Reading mutations in a nanobody modelled against a bacterial toxin

The target is a toxin from Alphaproteobacteria: MSSGDAGPYRLAPRALDDLDDIWRFSAETWSIEQADRYIDELERVFEMIAAMPTLARERSEFTPPVRIHVHESHLIIYTIAAGYIAILRLLGGRQDWVSVLKAADL

The starting binder is a nanobody: EVQLVESGGGLVQPGRSLTLSCAASGFTFIIYSMGWYRQAPGKQRELVAAIWDTVTYYADSVKGRFTISRDNAKNSIYLQMNSLRPEDTALYYCAAVNKDTLEKYWGQGTQVTVSS

The two are predicted to dock like this:
């Protein structure tokens, strides 16, 4: 799990909690090695987003504006900060993520 | 050669405690997650508890009774099992995931039997 502040992406505390929950759900649902594989995949996606952070459009309908990248069954909610991307949330595609984002003071 | 060796199983009365241990060897100390599975006769193997870094998982059936811990210096995990019930009777297996290959390795299992 990447929690470092020195990389090209950083996970906010809520995103870290989301990642923990994804690992737990995946371990219960599939297996610990599938959970680990998915976490590893997500971390690689974070690196890809950091390399091309503007590929996803900015969604100004949210406050603050965010960008959304979809990977498998999860939405990666992020913003572009100075020198890195800030990953704010990792939300399930089945969640009412629009309501979550409209309610959030990110 | 990668090996996982479980110990600490046995026959105990309901309400008592046991501590299971699992020592991993042959790894280069690059282990992603580790966990405990159990399999009762005629049932599927189920995940009981797991640990990834500092993040833990517990099956609903054991929450509040079982505690997983990890000692990275000894490359070992433990399962403290309190308030044991007859339905906890099973063969308990240690598992570990190699960080580089994402392969899962199994121990041979240690039997836990809870009966009067």
């Amino acid at each position: 799990m990447s929690s470092g502040d020195a990389g090209p992406y950083r996970l906010a505390p809520r995103a870290l909690d989301d990642l923990d929950d994804i690992w737990r759900f995946s371990a219960e649902t599939w297996s610990i090695e599938q959970a680990d594989r998915y976490i590893d995949e997500l971390e690689r996606v974070f690196e890809m987003i950091a390399a091309m952070p503007t590929l996803a459009r900015e969604r100004s309908e949210f406050t603050p504006p965010v960008r959304i990248h979809v990977h498998e069954s999860h939405l990666i909610i992020y913003t572009i900060a100075a020198g890195y991307i800030a990953i704010l949330r990792l939300l399930g595609g089945r969640q009412d993520w629009v309501s979550v984002l409209k309610a959030a003071d990110l | 050669e990668v090996q996982l060796v479980e110990s600490g199983g046995g026959l105990v009365q309901p309400g008592r405690s046991l501590t299971l241990s699992c020592a991993a060897s042959g790894f280069t100390f690059i282990i992603y997650s580790m966990g405990w599975y159990r399999q009762a006769p005629g049932k599927q193997r189920e995940l009981v508890a797991a640990i990834w870094d500092t993040v833990t998982y517990y099956a609903d059936s054991v929450k509040g009774r079982f505690t997983i811990s990890r000692d990275n210096a000894k490359n070992s995990i433990y399962l403290q099992m309190n308030s044991l019930r007859p339905e906890d009777t099973a063969l308990y297996y240690c598992a570990a995931v190699n960080k580089d290959t994402l392969e899962k390795y199994w121990g041979q299992g240690t039997q836990v039997t809870v009966s009067s």

The site is a largely helical surface where the target's hydrophobic W23, A27, I32 and I39 lie among acidic D20, E28, E33, D36 and D40 and basic R24 and R37. Residues are numbered sequentially along each chain, without an antibody scheme, and every mutation is in the binder. All structures and binding changes here are computed by a model rather than measured.

1. Q: D53 in CDR2 has no steady target contact. Does D53S change the predicted hold? A: Yes, it loosens greatly, and the start remains the running best. Serine grazes target D20, and binder Y32 gains contacts, but binder L47, A50 and Y57 lose target A27, W23 and R24, respectively. The aspartate may support the loop's shape.

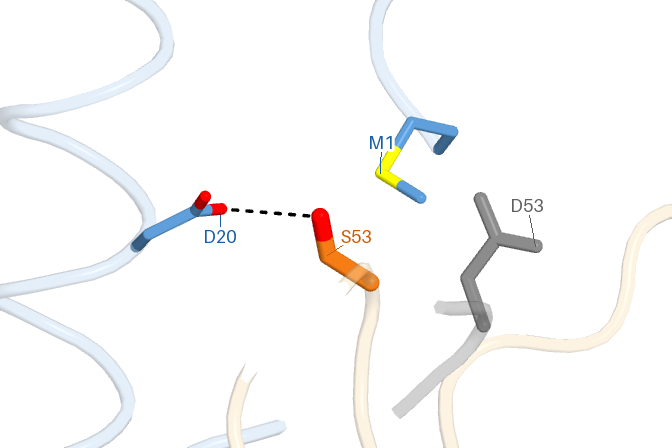
D53S near target M1 and D20, with the old side chain gray, the new one orange and target residues blue. These views use one predicted model apiece and draw its polar contacts as dashes; some don't hold up in repeat predictions, and the text doesn't count them.

2. Q: Y57 in CDR2 lies against target W23, R24 and E28. Is Y57R likely to harm binding? A: Yes, likely severely, so it is dropped. The model finds no reliable pose, which suggests that the ring's packing is hard to replace.

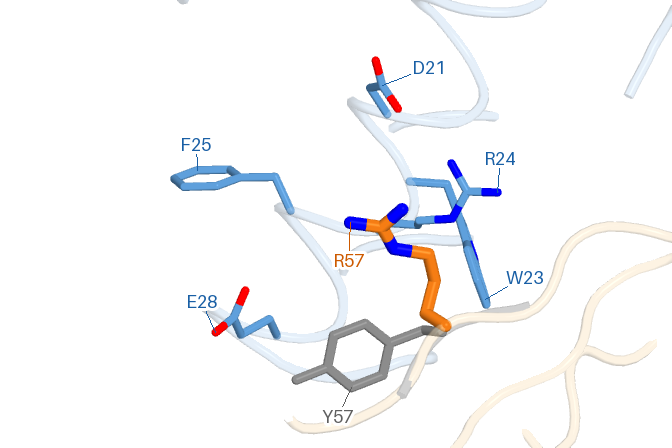
Y57R laid onto the starting pose, beside target W23, R24 and E28.

3. Q: V97 in CDR3 touches target I32, E33 and D36. Is V97T predicted to strengthen or weaken binding? A: To weaken it greatly, so valine stays. No convincing pose emerges. Threonine is similar in size, so the likely trouble is a hydroxyl where a methyl belongs.

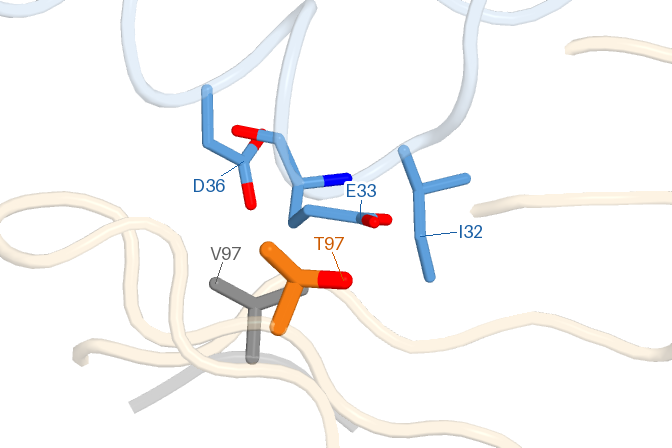
V97T laid onto the starting pose, beside target I32, E33 and D36.

4. Q: Y32 in CDR1 rests on target D36. If we swap in Y32D, is the hold any different? A: Yes, the predicted hold is far weaker, and we set the mutant aside. Its placement is uncertain, but a carboxylate on so short a side chain may be poorly positioned beside the target's acids.

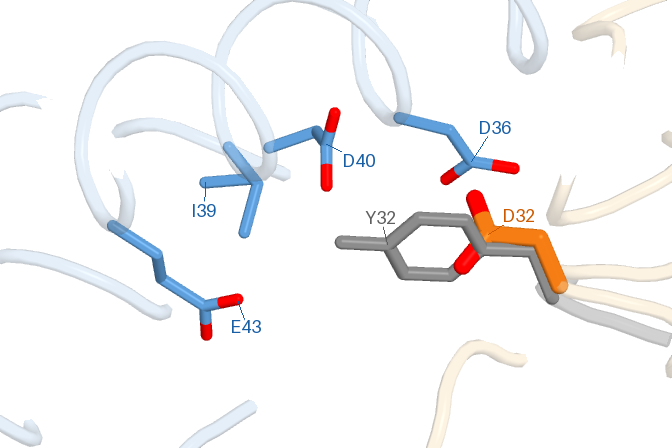
Y32D laid onto the starting pose, near target D36, I39 and D40.

5. Q: V55 in CDR2 meets target D20, W23 and R24. Is V55Y likely to be harmful? A: Yes, likely very harmful, so it is dropped. The model cannot place this mutant confidently; perhaps the ring is too large for the space valine fills.

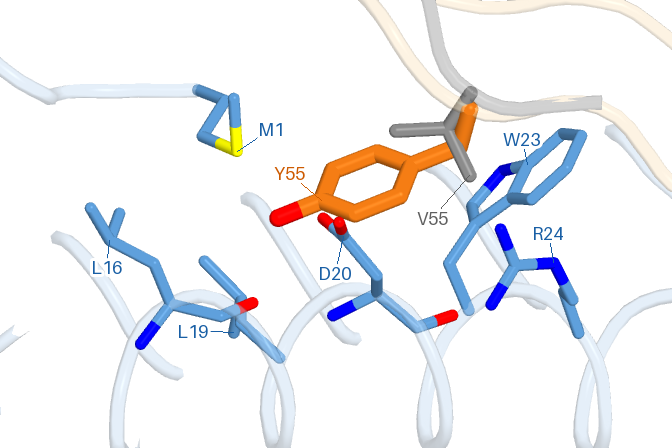
V55Y laid onto the starting pose, among target D20, W23 and R24.

6. Q: W52 in CDR2 contacts target L19, W23 and I39. Should W52R strengthen or weaken binding? A: It is predicted to strengthen it, and this mutant becomes the running best. Arginine still touches target W23 and I39 and forms a salt bridge with D36. A long, positively charged side chain probably suits a hydrophobic patch bordered by acids.

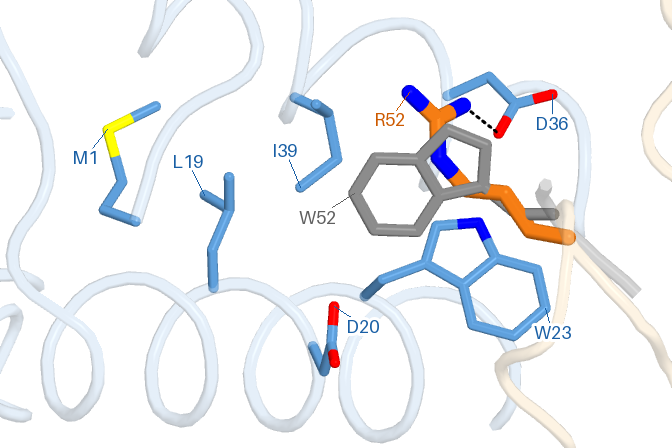
W52R with target L19, W23, D36 and I39.

7. Q: I31 in CDR1 has no steady contact, while L102 in CDR3 touches target D36 and R37. Do I31L and L102Y together alter the hold? A: Yes, the modelled hold improves, and both join the running best. Binder L31 also lacks a steady partner; Y102 keeps leucine's contacts and adds packing and a hydrogen bond with target D40. That is a plausible cause, but neither mutation is tested alone.

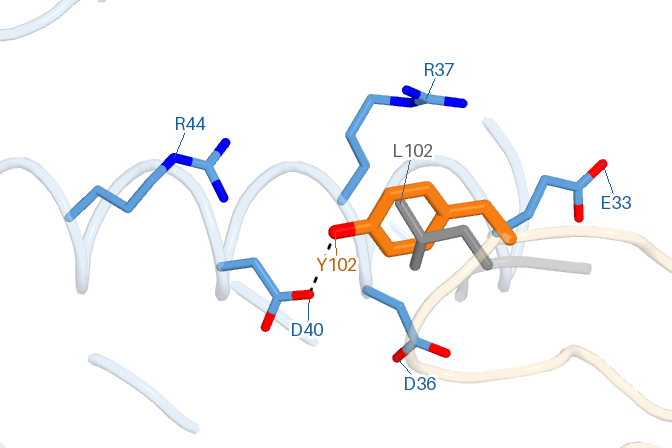
L102Y with target D36, R37 and D40.

8. Q: Y57 touches target W23, R24 and E28 in this running best too. Is Y57R likely to do harm here? A: Yes, the predicted loss is large, so tyrosine stays. Arginine forms a salt bridge with target E28 but leaves W23, and binder D100 comes close to the like-charged target D40. The new ion pair apparently cannot make up for the ring.

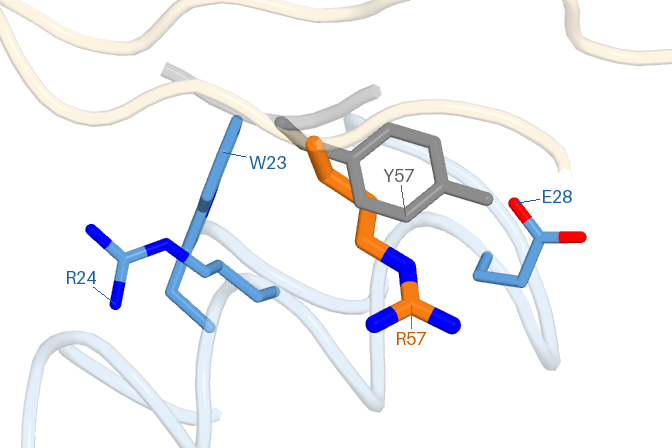
Y57R with target W23, R24 and E28.

9. Q: V97 now sits against target I32 and E33. Is V97K predicted to strengthen or weaken binding? A: To weaken it sharply, so it is dropped. There is no dependable pose to inspect. Despite the nearby acids, this spot probably needs something compact and nonpolar.

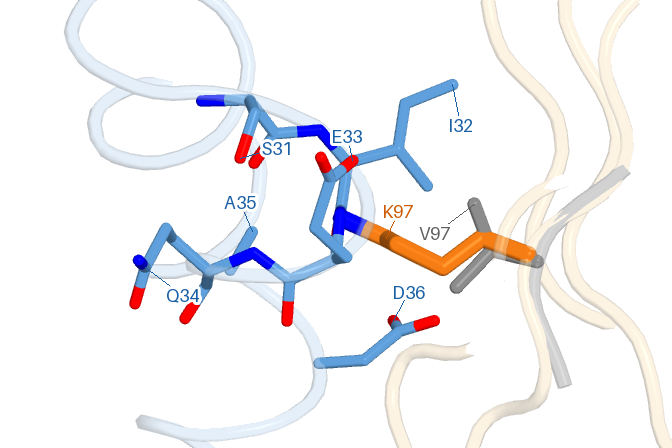
V97K laid onto the running best's pose, near target I32, E33 and D36.

10. Q: S33 in CDR1 hydrogen-bonds to target D36. Does S33I hold on any differently? A: Yes, far less well in the model, so serine stays. Isoleucine touches target I32 and D36 without that bond, and binder A50 loses target W23. The missing hydroxyl, the added bulk or both may be responsible.

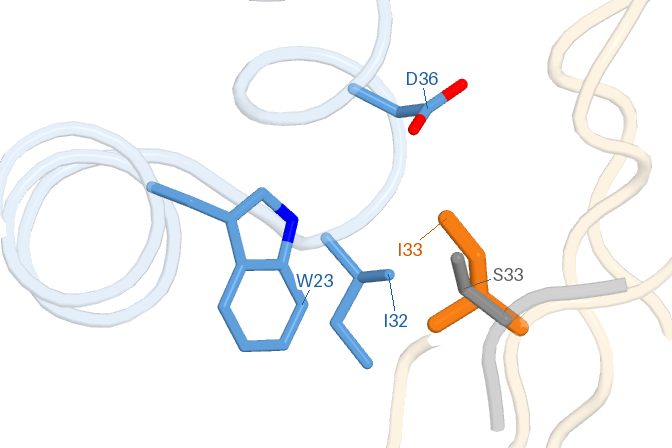
S33I with target W23, I32 and D36.

11. Q: With V97 still against target I32 and E33, is V97T likely to harm the running best? A: Yes, likely harmful, and it is dropped. Threonine keeps target E33 but loses I32, while binder R52 loses target I39. This again points to a need for nonpolar packing.

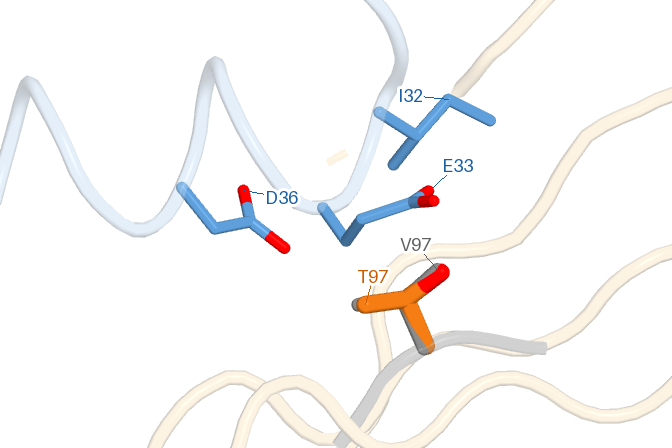
V97T with target I32, E33 and D36.

12. Q: Y32 has no steady target contact at this stage. Should Y32E strengthen or weaken binding? A: It is predicted to strengthen it, giving a new running best. Glutamate touches target D36 and lies near D40, where like charges should repel, so its own contacts do not explain the gain. The benefit may be indirect: binder S33 gains a backbone hydrogen bond to target D36, and binder V97 and K104 regain packing.

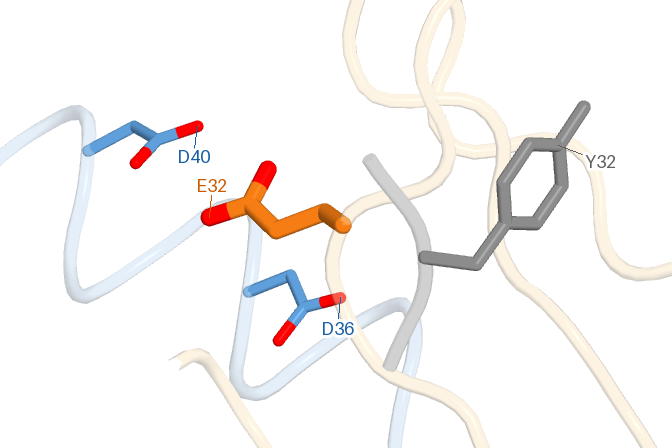
Y32E with target D36 and D40.

13. Q: Y102 lies along target D36, R37 and D40, hydrogen-bonding to the last. Does Y102K change the hold? A: Not really; the prediction is about the same, and tyrosine stays. Lysine still touches target D36 and R37 and forms a salt bridge with D40. Either way of reaching that aspartate seems to serve.

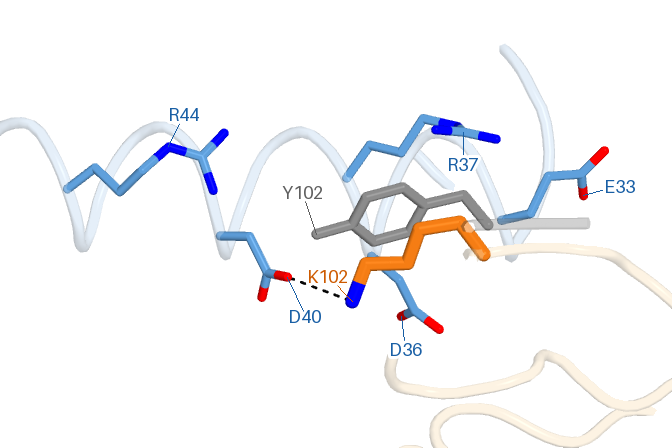
Y102K with target D36, R37 and D40.

14. Q: K104 in CDR3 touches target I32 and forms a salt bridge with E33. Is K104N likely to be harmful? A: No, likely neutral, and the running best is unchanged. Asparagine contacts and hydrogen-bonds to target E33, suggesting that a charge is optional here.

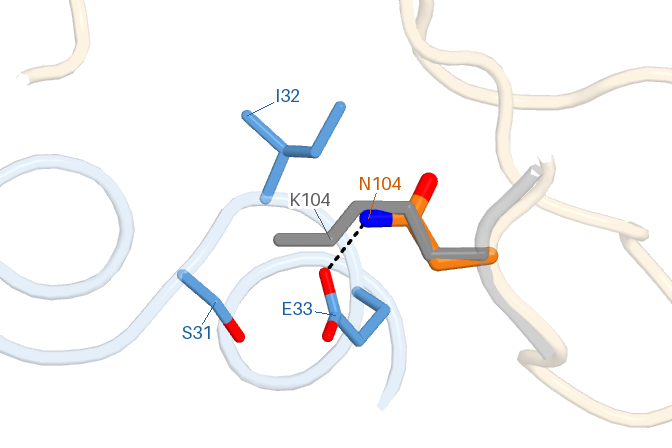
K104N with target S31, I32 and E33.

15. Q: R52 rests on target W23 and I39 and now has salt bridges with D36 and D40. Is R52K predicted to strengthen or weaken binding? A: Neither; predicted binding stays about the same, and arginine is kept. Lysine retains only target W23, so a flexible positive side chain may matter more than any particular salt bridge.

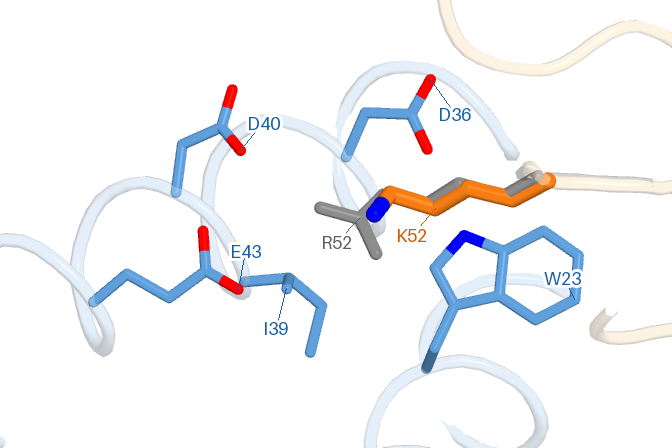
R52K with target W23, D36, I39 and D40.

16. Q: K104 still meets target I32 and pairs with E33. If we swap in K104L, does the hold differ? A: Not appreciably in the model, so lysine stays. Leucine touches both residues, and binder Y37 regains a hydrogen bond to the backbone of target I32. The salt bridge again looks dispensable.

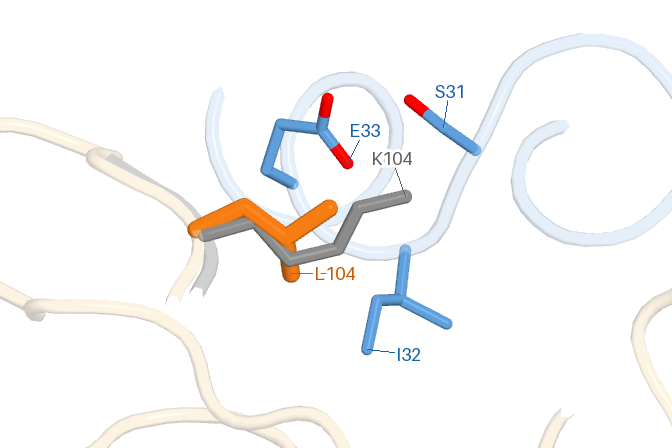
K104L with target S31, I32 and E33.

17. Q: In CDR2, I51 just brushes target W23, while R52 engages target W23, I39, D36 and D40. Are I51D and R52Y together likely to be harmful? A: Yes, likely very harmful, and neither is kept. The binder adopts a different pose, with D51 lacking steady contact and Y52 on target L88 and L106. An acid at 51 could disturb the fold, or losing the charge at 52 could undo the fit; the pair cannot tell us which.

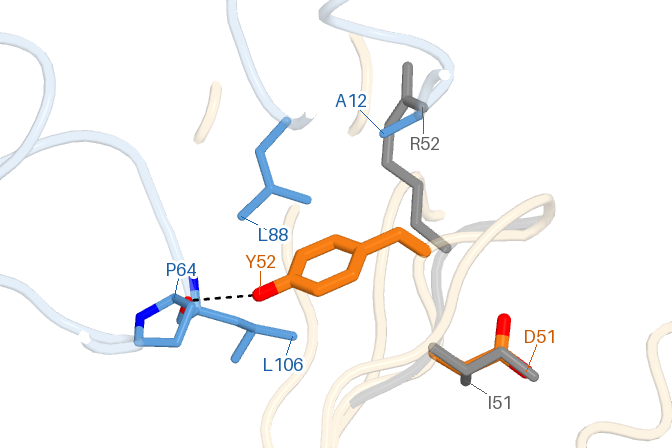
R52Y and I51D, with the old binder laid onto the new pose near target A12, P64, L88 and L106.

The best design overall is mutant 12, which carries I31L, Y32E, W52R and L102Y. Its interface is modelled with confidence, and it is predicted to bind far better than the start.

Its sequence is: EVQLVESGGGLVQPGRSLTLSCAASGFTFILESMGWYRQAPGKQRELVAAIRDTVTYYADSVKGRFTISRDNAKNSIYLQMNSLRPEDTALYYCAAVNKDTYEKYWGQGTQVTVSS

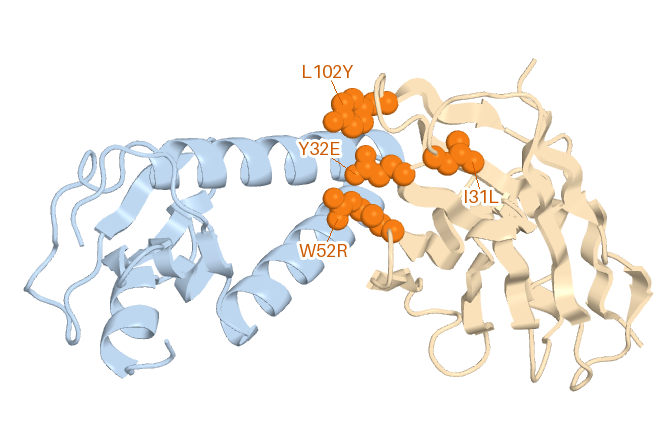
The final complex, with the target pale blue, the binder pale orange and side chains that differ from the start as orange spheres.

What does this target want from a binder? Around target W23 and R24, the predictions favor an aromatic ring at binder position 57, a compact valine at 55, and arginine or lysine at 52. Around target I32 they favor the small, nonpolar binder V97, alongside the untested framework residues Y37 and L47. Facing target D36 and D40, they favor a small hydrogen-bonding serine at binder 33 and a side chain at 102 that can bond to target D40, whether tyrosine or lysine. Binder 104 accepts charged, polar or hydrophobic residues.

The predictions argue against extra bulk at binder 33 or 55, polarity at 97, arginine at 57, serine at 53, and I51D combined with R52Y. Charge alone is a poor guide. Arginine at 57 gains a salt bridge yet weakens predicted binding, while glutamate at binder 32 improves it beside the target's acids. Aspartate at 32 fares badly in the starting design, a difference that may reflect either side-chain length or the other mutations present.